Interviewer: The target is a cysteine peptidase family C39 domain-containing protein from Traorella: MNCGIEVLKRLNELIDTDLTKVICRCEKKLGEKGLCMSDLFEELNLVLPCQAVSSLHLIKKTPYIAFIGFDHHGHYVLVEDVQKKVRVYDPAKGFLKMTKFHFYMIWSKKAIVFML

The starting design is an 83-residue minibinder: MFEEQLNEEFTKDTVKYLLKEIQKTLDSKLSDEEKIEKIAKILIDFLIVAKQLLDDEKYELAVEYADELFDEALEEIEKRAKQ

A model of the two together, with the target as the first chain:
């Protein structure tokens, strides 16, 4: 299981844009360490206007891809909604709801956000 | 309210101090990012002490309280940014 690929599959279910070719191209780019954020961003941006950001504020416009963790083995999740709580799809754990404080503490502050 | 569930070792004065430090941060000249970071640190320190002094059940209530305070702090920071 590659978390970047699984996040793309989930995003594909939520938006009107077909990401099948993006997923295929990202699968071909998997390295020993998985899918790096620059490759993920480049392939997505060919099909869907997006921006790779570092943010010190909680991002409210959803969905977006967030990088979770502070070590060499962080992973991608899809942030699907931000209301009182943050609703997240984590490919390793499934669908989660967490407080904003909890999300702020685990989030690297790096994300790929989409221009609509 | 969380305060009603405190024991003598983790007093209402501790909660009063926590609230005062958060308010002082909100009223400071720090940037919004610096305020958020400092408030997160204040809340982490509070939970470290709570973990040492409270049983597991009361600690879970302290975590819920910290979550509420963080949420309220974020709302206040955003409110002030729109003025």
């Amino acid at each position: 299981m590659n978390c970047g690929i699984e996040v793309l599959k989930r995003l594909n279910e939520l938006i009107d844009t077909d990401l099948t070719k993006v997923i295929c191209r990202c699968e071909k780019k998997l390295g020993e360490k998985g899918l790096c954020m620059s490759d993920l961003f480049e392939e997505l941006n060919l099909v869907l206007p997006c921006q790779a950001v570092s943010s010190l504020h909680l991002i409210k416009k959803t969905p977006y891809i967030a990088f979770i963790g502070f070590d060499h083995h962080g992973h991608y999740v899809l942030v699907e909604d931000v209301q009182k709580k943050v609703r997240v799809y984590d490919p390793a754990k499934g669908f989660l709801k967490m407080t904003k404080f909890h999300f702020y503490m685990i989030w690297s502050k790096k994300a790929i956000v989409f221009m609509l | 309210m969380f305060e009603e569930q405190l024991n003598e070792e983790f007093t209402k004065d501790t909660v009063k101090y926590l609230l005062k430090e958060i308010q002082k941060t909100l009223d400071s000249k720090l940037s919004d990012e610096e305020k958020i970071e400092k408030i997160a640190k204040i809340l982490i320190d509070f939970l470290i002490v709570a973990k040492q002094l409270l049983d597991d059940e009361k600690y879970e209530l302290a975590v819920e309280y910290a979550d509420e305070l963080f949420d309220e702090a974020l709302e206040e920071i955003e409110k002030r940014a729109k003025q």

How does it sit?

Designer: Every structure and binding change here is computed, not measured in a lab. On binder helix 2, Glu33 lies against target Leu56 and His57, while Ile36, Leu43 and Ile44 meet Tyr104, Phe101 and Met105 of a target helix. On binder helix 3, Phe70 covers target Lys100, Phe101 and Tyr104. Binder Asp67 hydrogen-bonds to target Thr99, and binder Asp71 and Glu78 form salt bridges with target Lys100 and Lys60.

Interviewer: What happens in the first trial, with binder mutations L43V, D67N, D71P and L74N?

Designer: The variant is predicted to bind far more weakly, with no reliable placement. Valine shortens the side chain facing target Phe101, while proline removes the charge paired with target Lys100 and may distort helix 3.

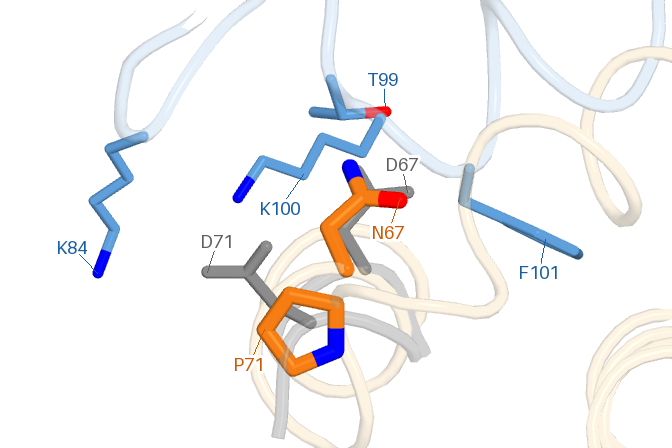
D67N and D71P overlaid on the earlier pose, old side chains gray and new orange, with target Lys84, Thr99, Lys100 and Phe101 blue. In every panel, a dashed line is a polar contact in that particular model; the discussion ignores those that don't recur across predictions.

Interviewer: And D32P with E33D?

Designer: That pair greatly outperforms the start in silico and becomes the incumbent, the design that further mutations build on. The shorter Asp33 stays against target Leu56 and gains a hydrogen bond to His57, although the salt bridge to target Lys100 disappears. Binder Pro32 makes no lasting contact but may stabilize the beginning of helix 2. Either mutation could be responsible.

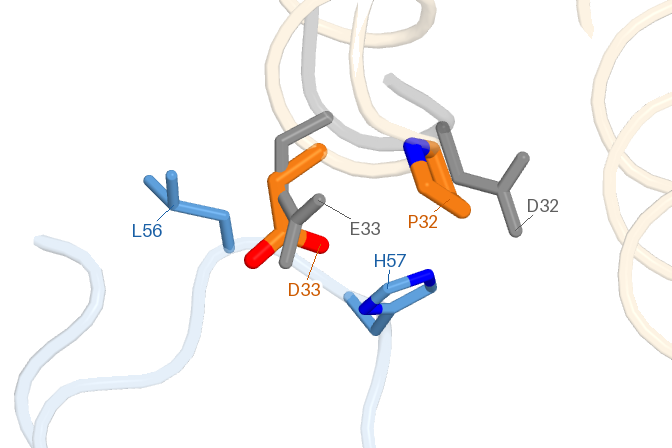
E33D and D32P beside target Leu56 and His57.

Interviewer: What about E37R, I44V, F70Q and L74I?

Designer: The calculation strongly disfavors them and finds no dependable arrangement. The original side chains touch target Leu56, Lys100, Phe101, Tyr104 and Met105. Trading binder Phe70's ring for a polar amide is a plausible cause, though nothing isolates it.

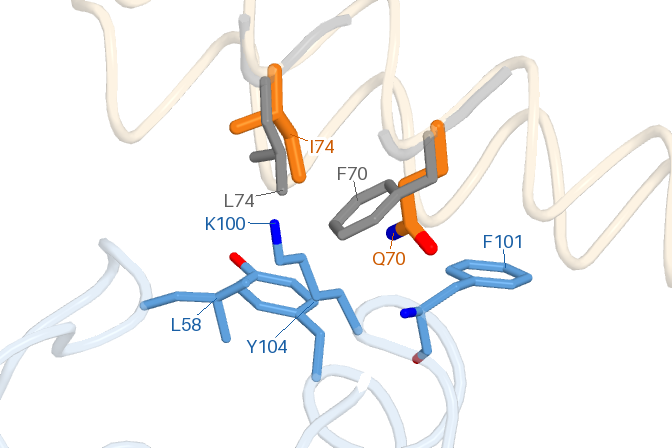
F70Q and L74I on the earlier pose, near target Lys100, Phe101 and Tyr104.

Interviewer: P32N and D33E?

Designer: Predicted binding is much weaker, and the placement uncertain. Glutamate keeps the charge but adds a carbon, which may spoil the hydrogen bond to target His57. Losing proline's rigidity could also matter.

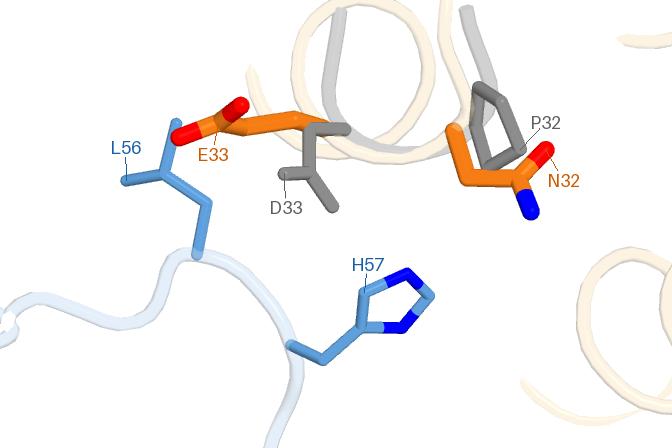
D33E and P32N with target Leu56 and His57.

Interviewer: How do I36N, L47M, A66M and D67Q fare?

Designer: They underperform badly in silico, without a settled pose. Binder Ile36 rests on target His57 and Tyr104, rings that polar asparagine probably covers less well. Methionine at 66 may also crowd target Phe101.

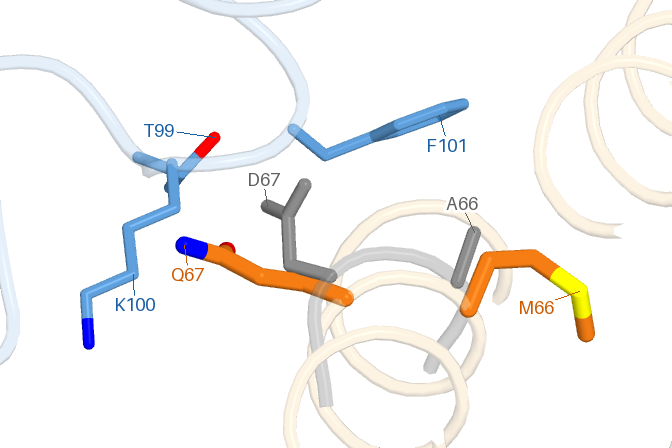
D67Q and A66M on the earlier pose, near target Thr99, Lys100 and Phe101.

Interviewer: Take I36H, A40W, F70Y and E78G.

Designer: This set is heavily disfavored by the calculation, and its docking is unclear. Three side chains touching target Tyr104 change together, with tryptophan probably too bulky for alanine's space. Glycine also removes the charge paired with target Lys60.

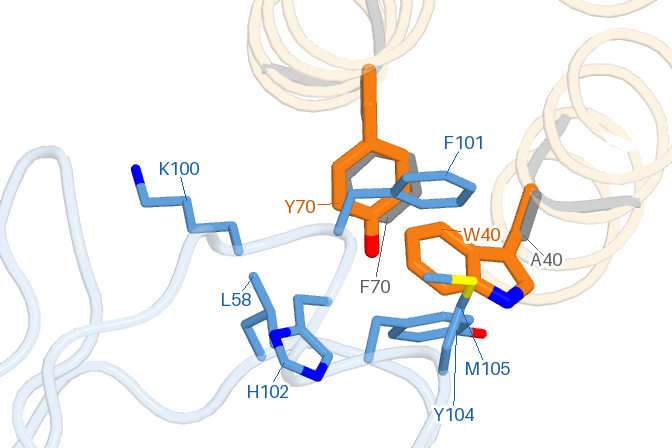
F70Y and A40W on the earlier pose, near target Phe101, Tyr104 and Met105.

Interviewer: What does F70L with L74D do?

Designer: It is predicted to bind much more weakly, with no trustworthy pose. Aspartate could in principle pair with target Lys100, but binder Leu74 and Phe70 seem to use that lysine's hydrocarbon stem. Leucine at 70 also lacks a flat face for the target's rings.

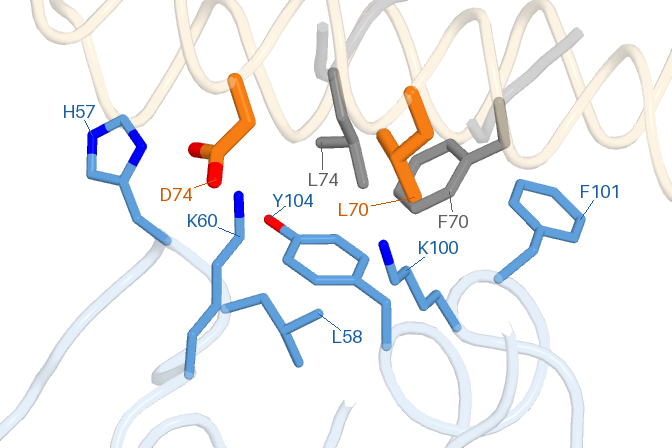
F70L and L74D near target Lys100, Phe101 and Tyr104.

Interviewer: And E37F, L43M, I44F and F70Y?

Designer: They underperform the incumbent by a wide margin in silico. Binder Phe37 keeps target Leu56 and adds Tyr104, Trp107 and Lys109, and the other three retain their partners. However, binder Ile36 loses target His57, and binder Ala40 shifts from target Tyr104 to Phe101. The bulk may displace helix 2, so added contacts need not mean a better fit.

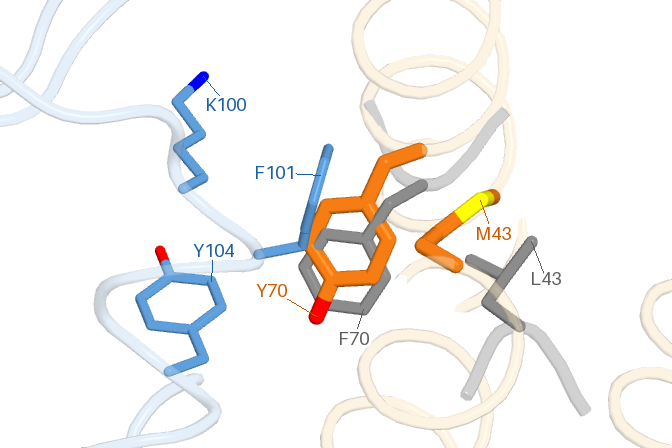
F70Y and L43M with target Lys100, Phe101 and Tyr104.

Interviewer: D33H and I44R?

Designer: Expected binding falls sharply, and no clear pose emerges. Histidine replaces the carboxylate that hydrogen-bonds to target His57, while arginine brings a long, charged side chain to nonpolar target Met105. Either could hurt.

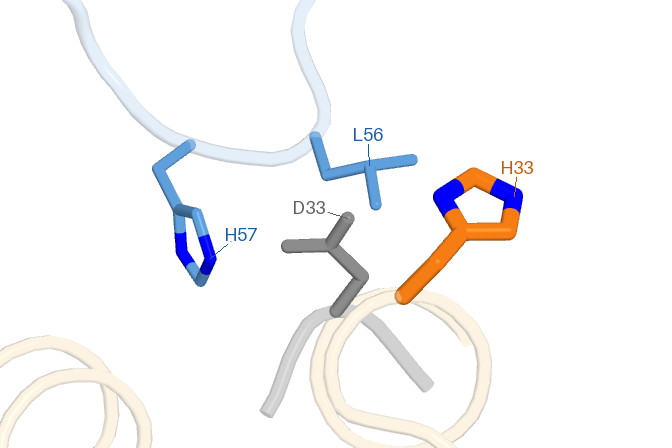
D33H beside target Leu56 and His57.

Interviewer: What comes of A40I with D67E?

Designer: The calculation rates it about level, so the incumbent stays. Binder Ile40 keeps target Tyr104, binder Glu67 keeps the hydrogen bond to target Thr99, and both reach target Phe101. Binder Asp33 gains hydrogen bonds too. The contacts don't explain why no benefit follows.

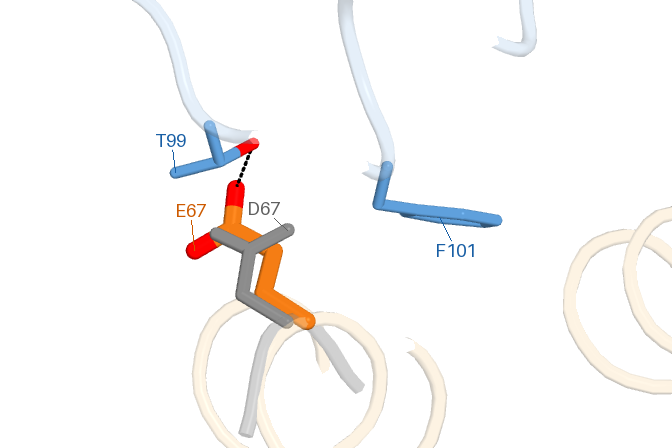
D67E with target Thr99 and Phe101.

Interviewer: And D67E paired with L47V?

Designer: That is predicted to bind far more weakly, with its placement unresolved. Binder Leu47 only grazes target Phe101, but since Glu67 is tolerated alongside Ile40, suspicion falls on valine, a poorer helix former. Alternatively, Ile40 may compensate for Glu67 in the previous trial.

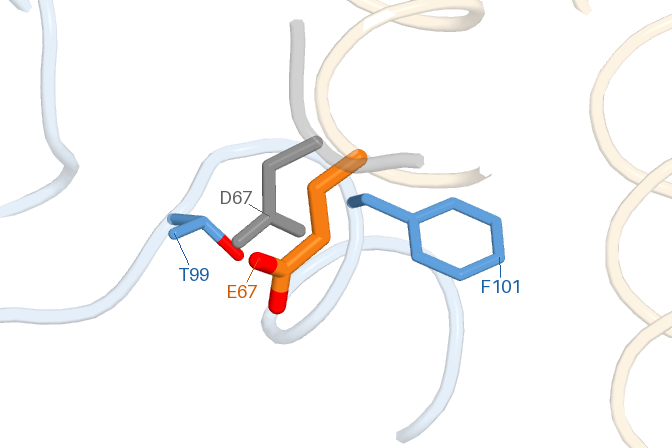
D67E near target Thr99 and Phe101.

Interviewer: How about Q5I, Y17K, I44T and D67A?

Designer: This variant is predicted to bind more tightly, and all four mutations enter the incumbent. Binder Thr44 still meets target Met105, and binder Ala67 rests on target Thr99 without the hydrogen bond, which therefore seems dispensable. Positions 5, in a loop, and 17, in helix 1, have no consistent target contact before or after. The contacts leave the gain unexplained.

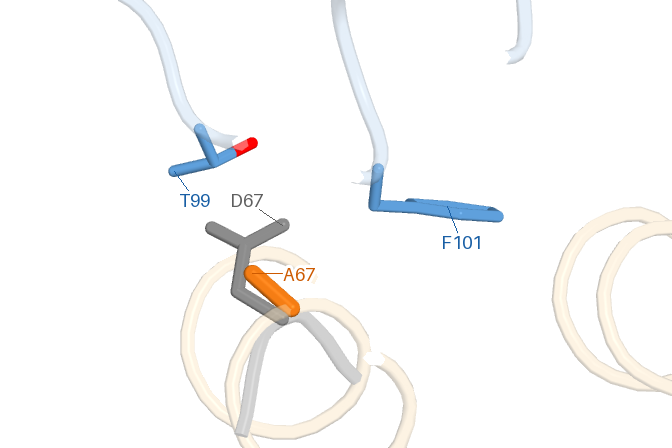
D67A beside target Thr99 and Phe101.

Interviewer: D33E, E37Q, A40L and D71F?

Designer: They underperform the new incumbent severely in silico, leaving no credible pose. Binder Asp71 now pairs with target Lys84, a salt bridge phenylalanine cannot make. The other mutations may disturb the fit against target Leu56, His57 and Tyr104.

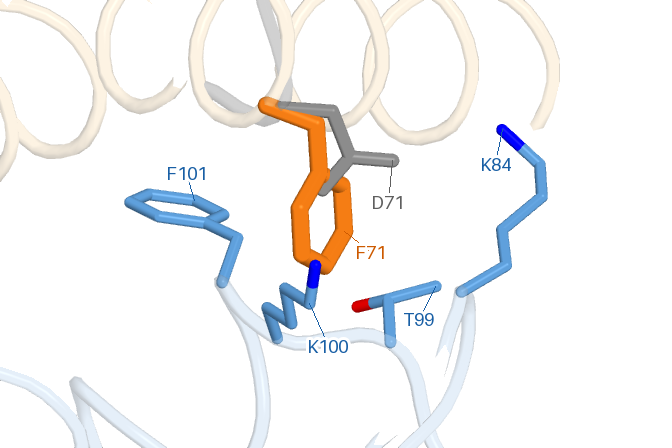
D71F on the earlier pose, near target Lys84, Thr99 and Lys100.

Interviewer: What about L43F and T44I?

Designer: The calculation strongly disfavors the pair and cannot place the binder reliably. Isoleucine sits against target Met105 in earlier incumbents, so the likelier problem is phenylalanine crowding target Phe101 where leucine fits.

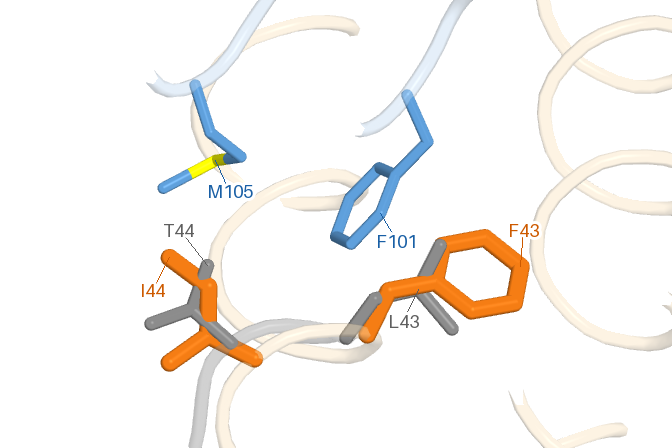
T44I and L43F with target Phe101 and Met105.

Interviewer: K24E and E68H?

Designer: Predicted binding is essentially unchanged, and neither is kept. These positions, on helices 1 and 3, form no stable target contact in either version, which probably explains their tolerance of altered charge.

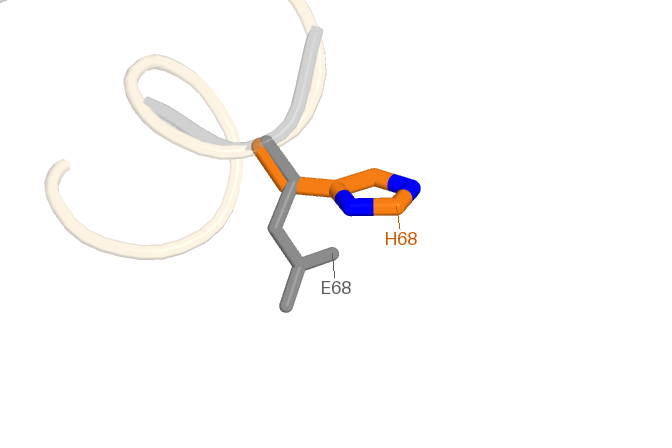
E68H, with no target residue close enough to draw.

Interviewer: And F70R with D71A?

Designer: Modelled binding is far weaker, with no convincing arrangement. Arginine replaces the ring against target Phe101 and Tyr104 with a positive charge that Lys100 may repel. Alanine gives up the salt bridge to target Lys84.

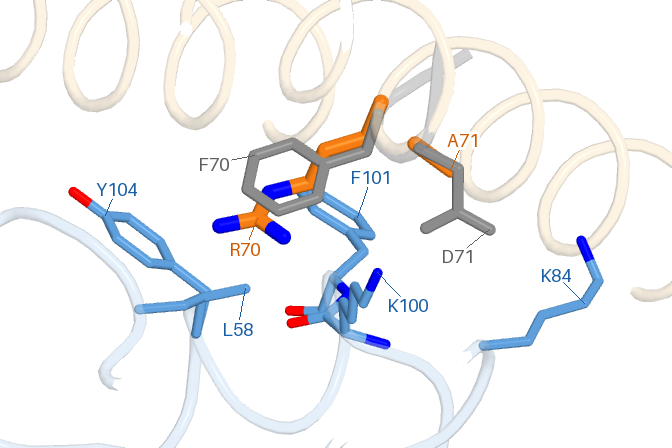
F70R and D71A on the earlier pose, near target Lys84, Lys100, Phe101 and Tyr104.

Interviewer: What do A67G and E78L do?

Designer: They underperform markedly in silico. Glycine loses the contact with target Thr99 and may loosen helix 3, while leucine merely brushes target Lys60, ending that salt bridge. Binder Ile36 and Leu74 also lose target His57 and Lys100, respectively.

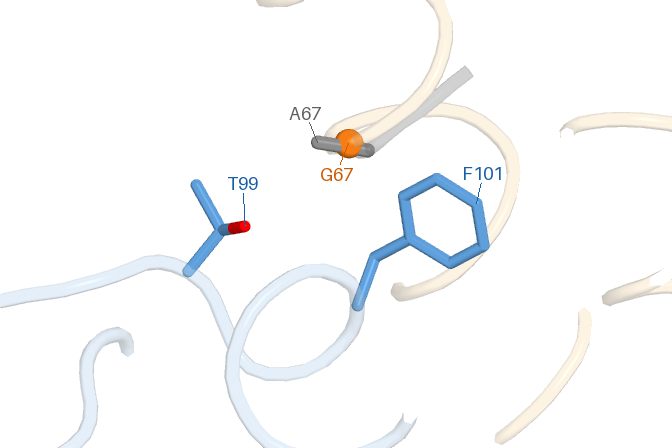
A67G near target Thr99 and Phe101.

Interviewer: And L43E, A66V, F70Y and D71H?

Designer: These are strongly disfavored by the calculation, and the pose is uncertain. Glutamate puts a charge where leucine meets target Phe101, tyrosine adds a hydroxyl to that nonpolar patch, and histidine removes the acid paired with target Lys84. Any could contribute.

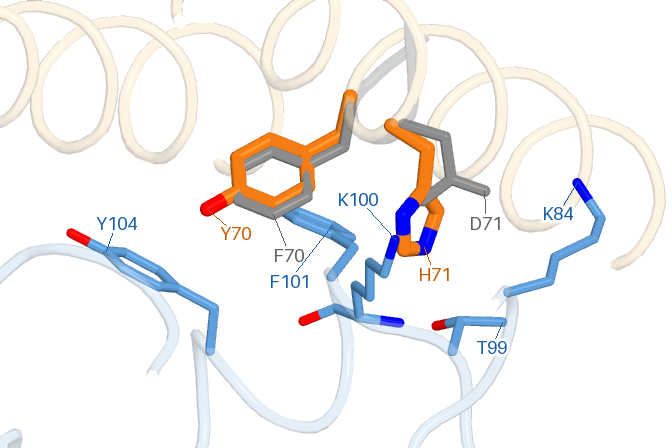
F70Y and D71H on the earlier pose, near target Lys84, Lys100, Phe101 and Tyr104.

Interviewer: Which design is best overall?

Designer: The one carrying Q5I, Y17K, D32P, E33D, I44T and D67A, which is predicted to bind far more tightly than the start, with a confidently modelled interface: MFEEILNEEFTKDTVKKLLKEIQKTLDSKLSPDEKIEKIAKILTDFLIVAKQLLDDEKYELAVEYAAELFDEALEEIEKRAKQ

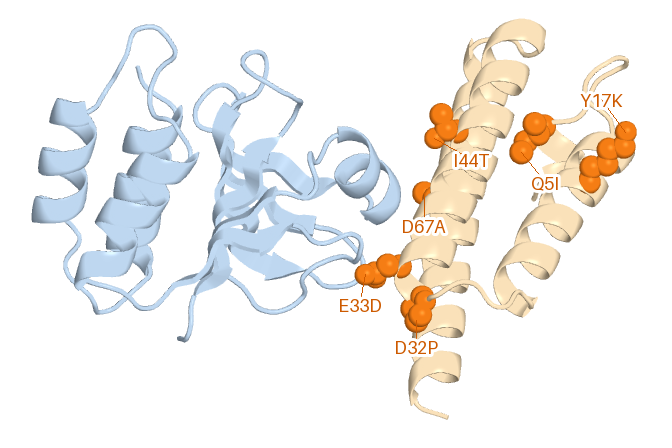
The final complex, target pale blue and binder pale orange, with side chains that differ from the start as orange spheres.

Interviewer: So what does this target want from a binder?

Designer: The predictions favor close nonpolar cover for target Phe101 and Tyr104, supplied by binder Ile36, Ala40, Leu43 and Phe70, with Leu74 along target Lys100. Every variant replacing Phe70 does much worse, though always alongside other mutations.

Around that patch they favor acids: binder Asp33, accompanied by Pro32, for target His57, and binder Asp71 and Glu78 for target Lys84 and Lys60. Small side chains suffice at 44 and 67, with threonine against target Met105 and alanine against Thr99.

Because the mutations come in groups, the warnings are inferences: avoid charges or much extra bulk against the aromatic patch, proline or glycine within helix 3, and loss of the acids facing the target's lysines.